# Covering the loops of a cupredoxin-like domain, one mutant at a time

The surface at stake here is a patch of loops and strand ends, where greasy valines and prolines sit beside an aspartate, a tyrosine and stretches of exposed backbone. It belongs to an EfeO-type cupredoxin-like domain from an unclassified Chloroflexota bacterium. The binder is an 89-residue minibinder that covers the patch with two helices.

The target sequence is: MTIDLVTRNMAFDKTTITVPAGALMTINFDNQDSVPHNFALYTDSSAATSIFVGQTIGKGSLTYKFTAPSTPGSYFFRCDVHPTSMTGTFVVS

The starting binder is: ERYWLEALNDITQDPELRKFQPLAYELFEQILEEKGVSIEDEDAFDYFMIVLRRIIRYARRKGLRRAYRRLRRVYRRYYRYYRRRRRRR

Predicted starting complex, target first:
């Protein structure tokens, strides 16, 4: 499953991502800011247990690939550089 | 070559160090602003190495032994590039 994810003005262009359980994910990540960002997925908002931690990049694009959780539910994503202001929900259904 | 970004990513990718990434980046921005240096300037790397040393000192003061050792490993990985740049000045 392929998703385009843009960061601009210190924000993701999406705050909710919904995917099938166990989906083979491709995230086309496009950082339009000069400051660094990443996409990182955690089991919950504590960010204690990571599922996928994307490479942090400056202005530019790259592709992240990972397998979505097989258990349906709500998961937490964020930019690790801006962990309180750039967050979202990763819904597995 | 943006070695500071590589070093920041090393911190992010290490579960023991990840919690230091927001602090490291915040201090980095502060020192760059104080010095009037653009984050895209090749000198930015030198200031990030200074930030790393400050965070290493903080980890030692707080008794965070695993973090201290791992931060020092990150610092040492990039130190030769830092030393080479200082010799050119």
């Amino acid at each position: 499953m392929t998703i385009d994810l843009v960061t601009r003005n210190m924000a993701f262009d999406k705050t909710t991502i919904t995917v099938p359980a166990g989906a083979l994910m491709t995230i086309n990540f496009d950082n339009q800011d000069s400051v660094p960002h990443n996409f990182a997925l955690y089991t919950d908002s504590s960010a204690a247990t990571s599922i996928f931690v994307g490479q942090t990049i400056g202005k530019g694009s790259l592709t992240y690939k990972f397998t979505a959780p097989s258990t349906p539910g709500s998961y937490f994503f964020r930019c690790d550089v801006h962990p309180t202001s750039m967050t979202g929900t990763f819904v597995v259904s | 070559e943006r070695y500071w970004l590589e070093a920041l990513n090393d911190i992010t990718q290490d579960p023991e160090l990840r919690k230091f990434q927001p602090l490291a980046y915040e201090l980095f921005e502060q020192i760059l602003e104080e010095k009037g240096v653009s984050i895209e300037d090749e000198d930015a790397f030198d200031y990030f190495m200074i930030v790393l040393r400050r965070i290493i000192r903080y980890a030692r003061r707080k008794g965070l032994r695993r973090a201290y050792r791992r931060l020092r490993r990150v610092y040492r990985r990039y130190y030769r590039y830092y030393r080479r740049r200082r010799r050119r000045r």

Nobody has measured binding for any of these proteins: every structure and every effect below comes from a model's prediction.

In the starting design, helix 1 lays W4 on the target's P36 and L5 on T56 and I57. Further along, N9 and Q13 hydrogen-bond to target backbone, N9 at T56 and Q13 at V53 and G54, while T12 rests on D80. Helix 2 adds R18 against Y42, Q21 at D80 and V81, P22 on P83, and Y25 across V35, P36 and V81. Each mutant below is compared with the best design so far, and only an improvement is carried forward.

## T12→D + P22→R + E40→D

T12, on helix 1, sits against the target's D80. P22, on helix 2, covers P83, and the loop residue E40 makes only marginal contact with S34. The substitutions bring in an acid, a long basic chain and a shorter acid.

The mutant shows a large predicted loss, and the starting design remains the reference. The model settles on no reliable placement, so no new contacts can be read. One plausible factor is D12, which would put a negative charge beside the target's own aspartate.

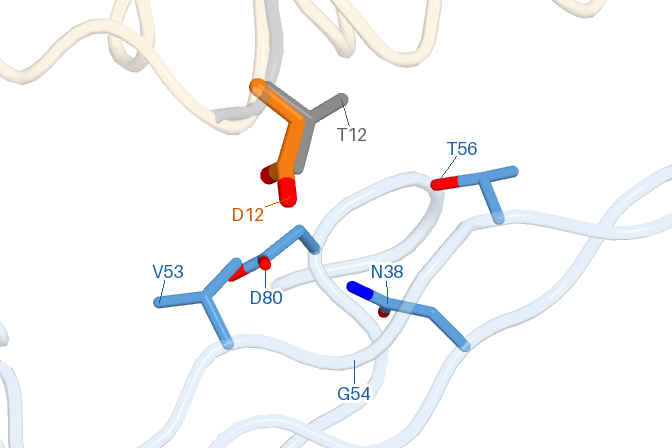
In this close-up, T12→D is laid onto the earlier design's pose, with the old side chain gray, the new one orange and the target's N38, V53, G54, T56 and D80 blue. These views use one predicted model apiece and draw its polar contacts as dashes; only those that persist from model to model count as bonds in the text.

## L8→I + R18→K

L8 sits on helix 1 and grazes the target's P36. R18, near the start of helix 2, lies against Y42. Both replacements are conservative: one greasy residue for another, and one positive charge for another.

Computed binding goes down sharply, again without a dependable pose. Lysine keeps the charge but not arginine's size, which may matter against Y42. The two substitutions cannot be separated.

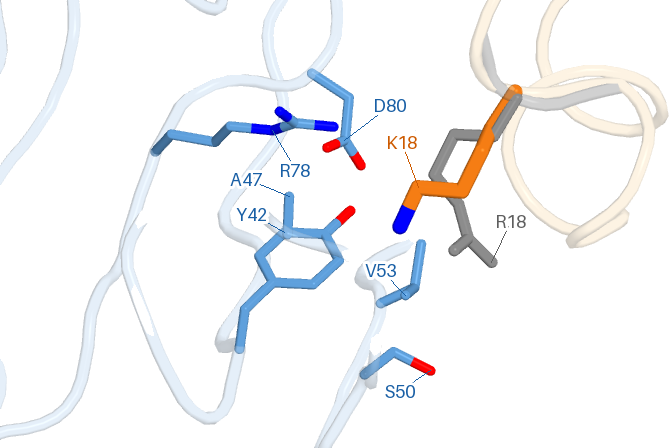
R18→K is laid onto the earlier design's pose, near the target's Y42, A47, S50, V53, R78 and D80.

## R18→Q + P22→L + E29→M

R18 and P22 return, with their contacts on the target's Y42 and P83. E29, further along helix 2, only brushes V35. Glutamine removes a charge, while leucine and methionine are both greasy.

This mutant is predicted to bind much more weakly than the best design so far, and its position on the target is unresolved. Glutamine is shorter than arginine and uncharged, a possible handicap at position 18, but any of the three changes could contribute.

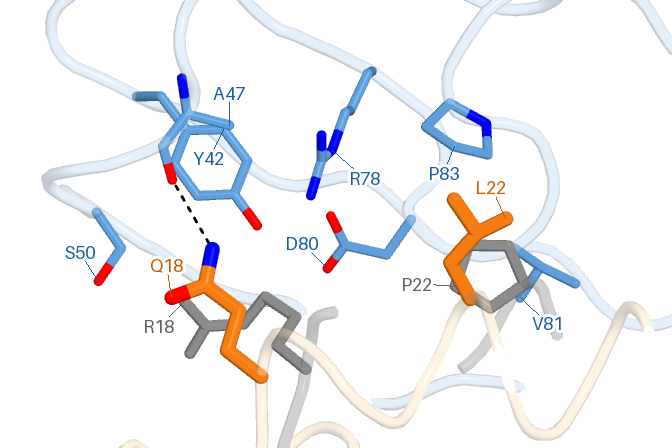
R18→Q and P22→L appear beside the target's Y42, A47, S50, R78, D80, V81 and P83.

## L5→I + R18→E + E29→F

L5 packs on the target's T56 and I57 from helix 1. R18 still touches Y42, and E29 still has little to do at V35. Isoleucine has the same atoms as leucine in a different shape, glutamate reverses the charge at 18, and phenylalanine adds an aromatic ring at 29.

Predicted affinity falls steeply, and the model cannot place the binder with confidence. The charge reversal is the most drastic chemical change and so a reasonable suspect, though not an isolated one.

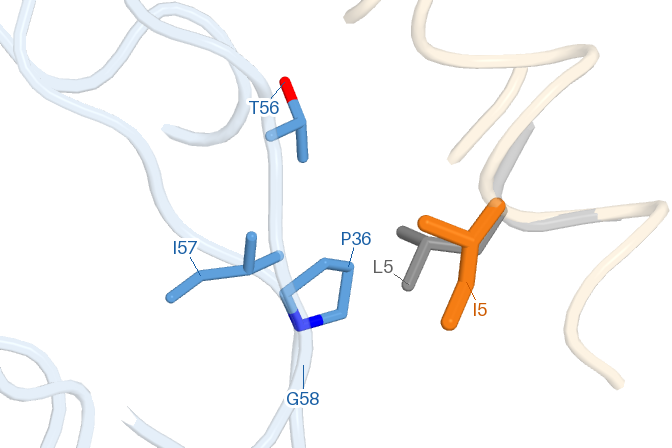
L5→I is laid onto the earlier design's pose, with the target's P36, T56, I57 and G58.

## R2→D + Q13→R

R2, in the loop before helix 1, barely reaches the target's G58 and K59. Q13, on helix 1, hydrogen-bonds to the backbone of V53 and G54.

The modelled interaction gets weaker, a plain loss rather than a collapse. Neither new residue keeps a lasting contact with the target. Arginine is larger than glutamine and charged, so it may not fit the space where Q13 met the backbone; R2→D may also play a part.

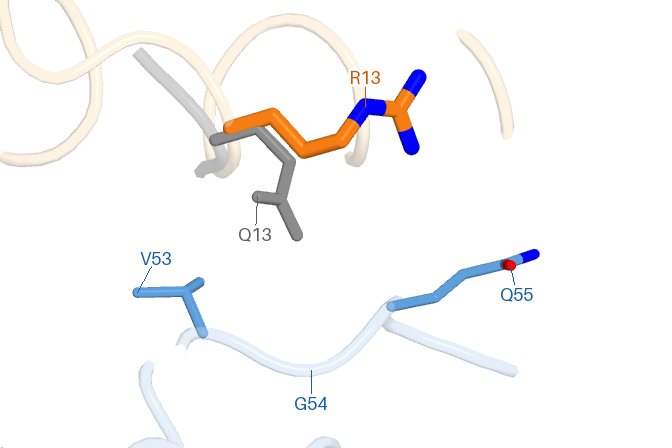
Q13→R is shown with the target's V53, G54 and Q55.

## L8→M + Q21→S

L8 again starts with its slight touch on the target's P36. Q21, on helix 2, packs on D80 and V81 and hydrogen-bonds to V81's backbone. Serine is much smaller and gives up most of that reach.

The result is a large predicted gain, and both substitutions are carried forward. M8 now packs on V81, while S21 only skims D80 and V81. Elsewhere, T12 gains a hydrogen bond to T56 and P22 reaches V81. Methionine's long, flexible, greasy chain probably suits the valine, but the two changes came together and share the credit.

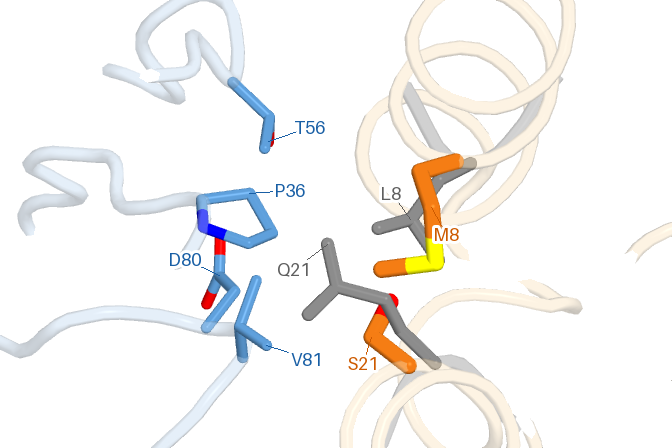
L8→M and Q21→S are shown with the target's P36, T56, D80 and V81.

## W4→M + Q13→N

W4 opens helix 1 with its broad ring on the target's P36. Q13 holds the backbone of V53 and G54, and in the new best design also packs on V53. Asparagine keeps glutamine's chemistry on a shorter chain.

Computed binding drops a long way. M4 has no stable contact, and N13 scarcely reaches V53 and G54. L5 and M8 shift onto P36 and R18 returns to Y42, but T12's bond to T56, R18's contact with D80 and P22's with V81 disappear. The shorter asparagine may simply fall short, with the loss of tryptophan as a second candidate.

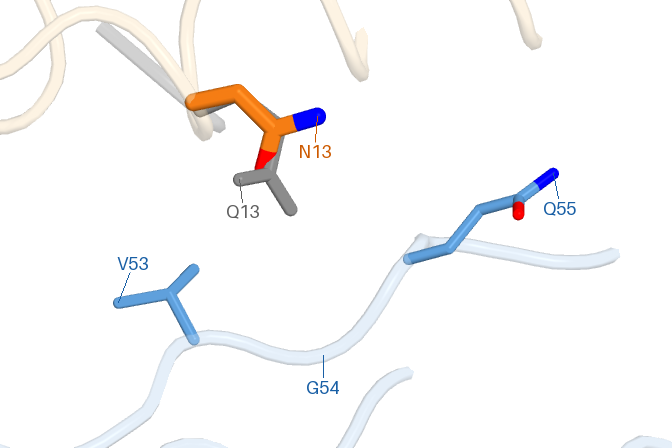
Q13→N is shown beside the target's V53, G54 and Q55.

## M8→W + N9→S + R18→I

M8 packs on the target's V81. Next to it on helix 1, N9 touches Q55 and hydrogen-bonds to T56's backbone. R18 now lies against V53 and D80. The new residues are a bulky aromatic, a small polar residue and a greasy one.

The mutant is predicted to bind far more weakly, with no trustworthy pose. Isoleucine cannot offer D80 a positive charge, which may be part of the trouble; the other two changes could be as important.

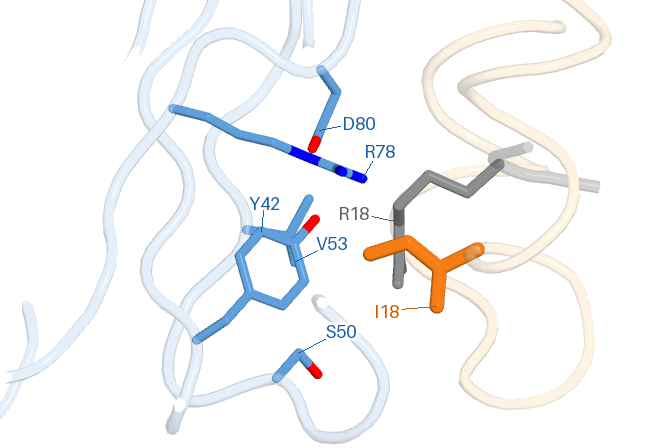
R18→I is shown with the target's Y42, S50, V53, R78 and D80.

## M8→R + R18→A + E29→D

M8's greasy contact with the target's V81 is exchanged for a charged chain. R18, on V53 and D80, is cut back to a methyl group, and E29, marginal at V35, becomes a shorter acid.

A severe predicted loss follows, and the docking is too uncertain to yield contacts. Alanine is too small to replace arginine's coverage, a likely contributor, but M8→R is an equally serious change.

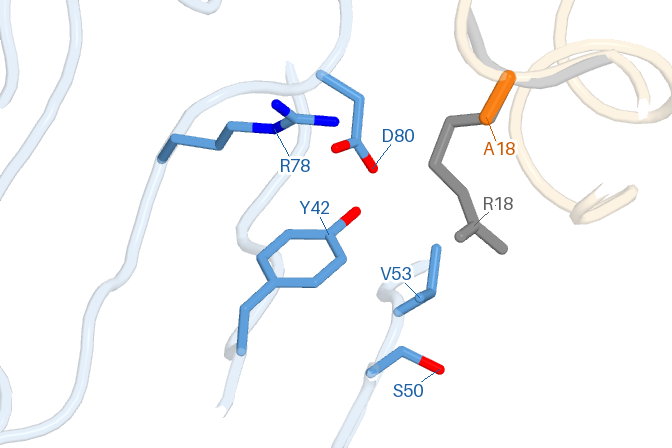
R18→A is laid onto the earlier design's pose, near the target's Y42, S50, V53, R78 and D80.

## W4→M + R18→K + Y25→H

W4 covers the target's P36, R18 touches V53 and D80, and Y25, on helix 2, spreads over V35, P36 and V81. Methionine, lysine and histidine take their places.

Predicted affinity falls heavily, this time with contacts to inspect. H25 packs on D80 and V81 and hydrogen-bonds to D80's backbone, but leaves V35 and P36. M4 only grazes P36, K18 finds nothing lasting, and L5 moves onto P36. M8 and P22 lose V81, and T12 loses D80. Histidine is smaller and more polar than tyrosine, which may explain the lost greasy contacts; its hydrogen bond does not make up for the whole.

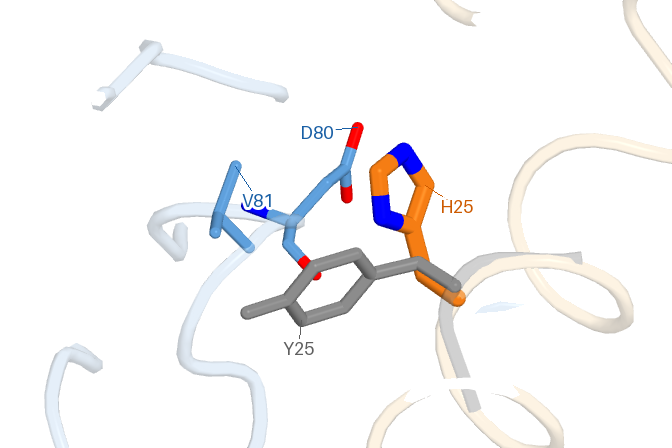
Y25→H is shown with the old binder laid onto the new pose, beside the target's D80 and V81.

## M8→E + E29→L

M8 lies on the target's V81, and E29 barely meets V35. The pair places an acid at the first position and removes one from the second.

The modelled interaction gets much weaker, and the binder's placement is left open. A negative charge is a poor substitute for a greasy chain against valine, so M8→E is the likelier cause. E29→L is not ruled out.

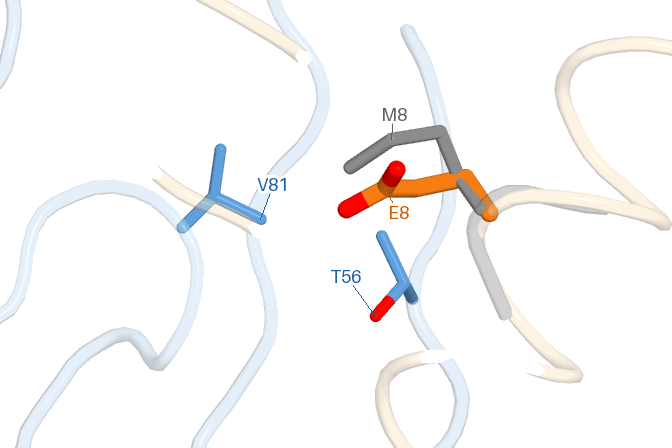
M8→E is laid onto the earlier design's pose, with the target's T56 and V81.

## W4→H + R18→H + Y25→F

W4 and R18 keep their places on the target's P36 and on V53 and D80, before both become histidine. Y25, on V35, P36 and V81, loses only its hydroxyl in becoming phenylalanine.

There is a large predicted loss and no firm pose. Histidine has a smaller, more polar ring than tryptophan, which may suit proline less well. With three changes at once, the effect of Y25→F stays hidden.

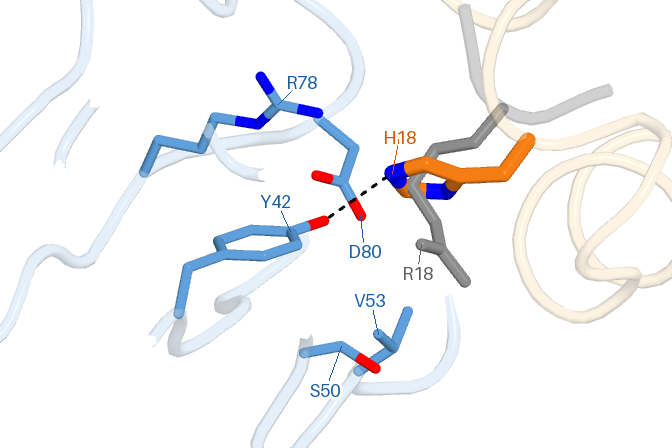
R18→H is shown with the target's Y42, S50, V53, R78 and D80.

## E1→Q + T12→V + Y25→F

E1, in the leading loop, has no steady contact. T12 packs on the target's D80 and hydrogen-bonds to T56. Y25 covers V35, P36 and V81. Two of these substitutions trade a hydroxyl for a greasier side chain.

Computed binding goes up, a plain gain, and all three changes are carried forward. V12 stays on D80 but gives up the bond to T56. F25 keeps all three of its contacts, and S21 gains a hydrogen bond to D80's backbone. A less polar ring probably sits comfortably among valines and proline, though no mutant separates F25 from V12.

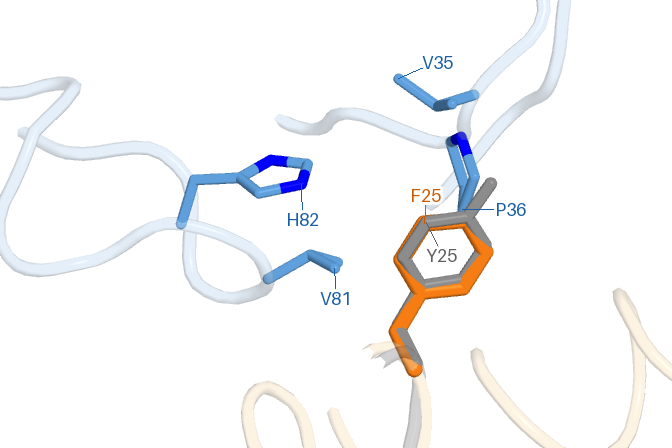
Y25→F is shown with the target's V35, P36, V81 and H82.

## L5→F + P22→I + F25→I

L5 packs on the target's T56 and I57, P22 on V81 and P83, and F25 on V35, P36 and V81. All three replacements are greasy, so this mutant mainly tests shape.

It is predicted to bind far more weakly. F5 moves to P36, leaving T56 and I57; I22 keeps only P83, and I25 only V81. M8, Q13 and R18 lose contacts with V81, V53 and D80, while E40 gains a hydrogen bond to S34. Greasiness alone seems insufficient: size and shape probably count too.

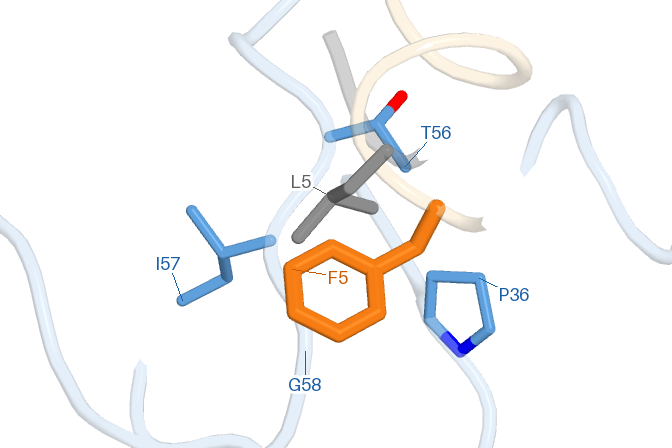
L5→F is shown with the target's P36, T56, I57 and G58.

## Q13→R + S21→Y + P22→T

Q13 hydrogen-bonds to the backbone of the target's V53 and G54 and packs on V53. S21 bonds to D80's backbone, and P22 covers V81 and P83. The replacements are a charged chain, a large aromatic and a small polar residue.

Predicted affinity drops dramatically, with no settled arrangement. Tyrosine is far bulkier than serine and may crowd this part of helix 2, but the contacts cannot apportion the loss.

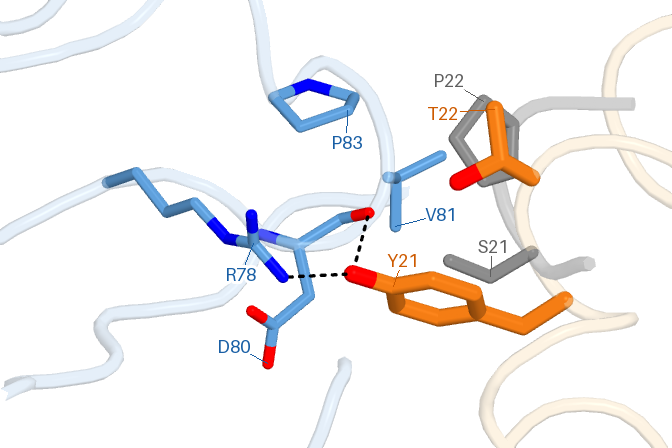
S21→Y and P22→T are shown with the target's R78, D80, V81 and P83.

## L5→V + N9→I + F25→E

L5 rests on the target's T56 and I57. N9 packs on Q55 and T56 and bonds to T56's backbone, while F25 lies over V35, P36 and V81. Valine is a trimmed leucine, isoleucine cannot hydrogen-bond through its side chain, and glutamate is charged.

The predicted loss is large, and the pose is not reliable. Glutamate among valines and proline is an unfavorable match and a likely contributor, alongside whatever the other two cost.

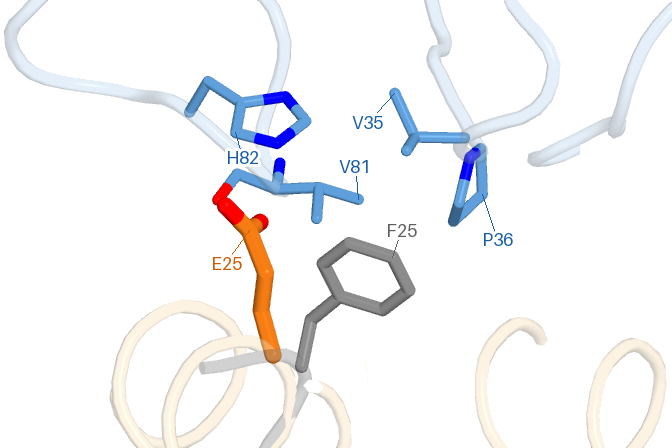
F25→E is laid onto the earlier design's pose, with the target's V35, P36, V81 and H82.

## N9→Q + P22→A + E29→D

N9 has the same contacts with the target's Q55 and T56, P22 covers V81 and P83, and E29 grazes V35. Glutamine lengthens asparagine, alanine trims proline, and aspartate shortens glutamate.

The mutant is predicted to bind more weakly, a plain loss. Q9 keeps its hydrogen bond to T56's backbone but no longer packs on Q55. A22 holds P83 and loses V81, and D29 has no lasting contact. Alanine's smaller surface could account for the missing valine contact; the cost of each change remains unknown.

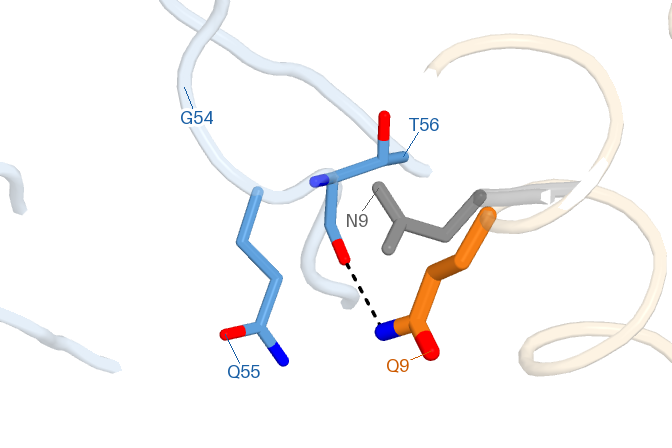
N9→Q is shown with the target's G54, Q55 and T56.

## The best design overall

The best design is the E1→Q + T12→V + Y25→F mutant, which also carries L8→M and Q21→S. It is predicted to bind far more tightly than the starting design, in a confidently modelled pose.

The final binder is: QRYWLEAMNDIVQDPELRKFSPLAFELFEQILEEKGVSIEDEDAFDYFMIVLRRIIRYARRKGLRRAYRRLRRVYRRYYRYYRRRRRRR

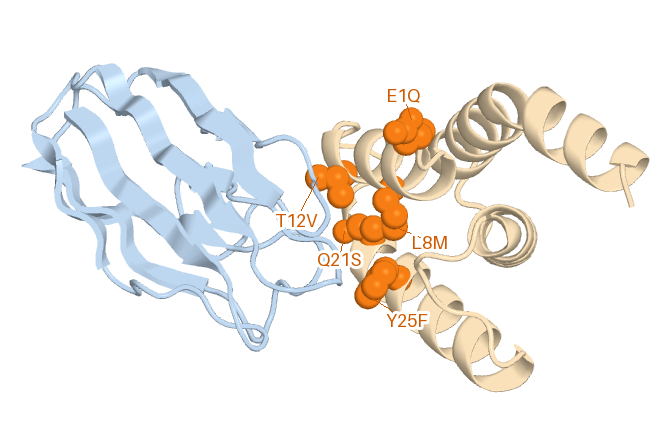
The whole final complex is shown with the target pale blue, the binder pale orange and the side chains that differ from the start as orange spheres.

## What this target wants from a binder

The predictions favor a greasy core around the target's P36 and V81. Position 4 does best as tryptophan, with methionine and histidine both appearing only in weaker mutants. Position 25 favors an aromatic ring: phenylalanine is in the best design, although it also appeared in one losing combination, while histidine, isoleucine and glutamate never came out ahead. At position 8, methionine is the favored choice, and charged residues look risky. Leucine at 5 looks particular about shape, since isoleucine, valine and phenylalanine all came with losses.

Around that core, the target's exposed backbone favors polar side chains of the right length: asparagine at 9 for T56, and glutamine at 13 for V53 and G54. Position 21 favors small serine, which meets D80's backbone in the final model.

Near D80, valine at 12 is favored and aspartate is best avoided. Arginine at 18 outlasted every replacement, including lysine, so positive charge alone may not be enough. Proline at 22 also outlasted everything tried, from alanine to arginine. Position 29 touches little, and none of its changes appeared in an improved design.

Most of these lessons come from substitutions made together, so they are leanings rather than rules. The safest reading is to protect the greasy contacts and the backbone hydrogen bonds first, then test single changes around them.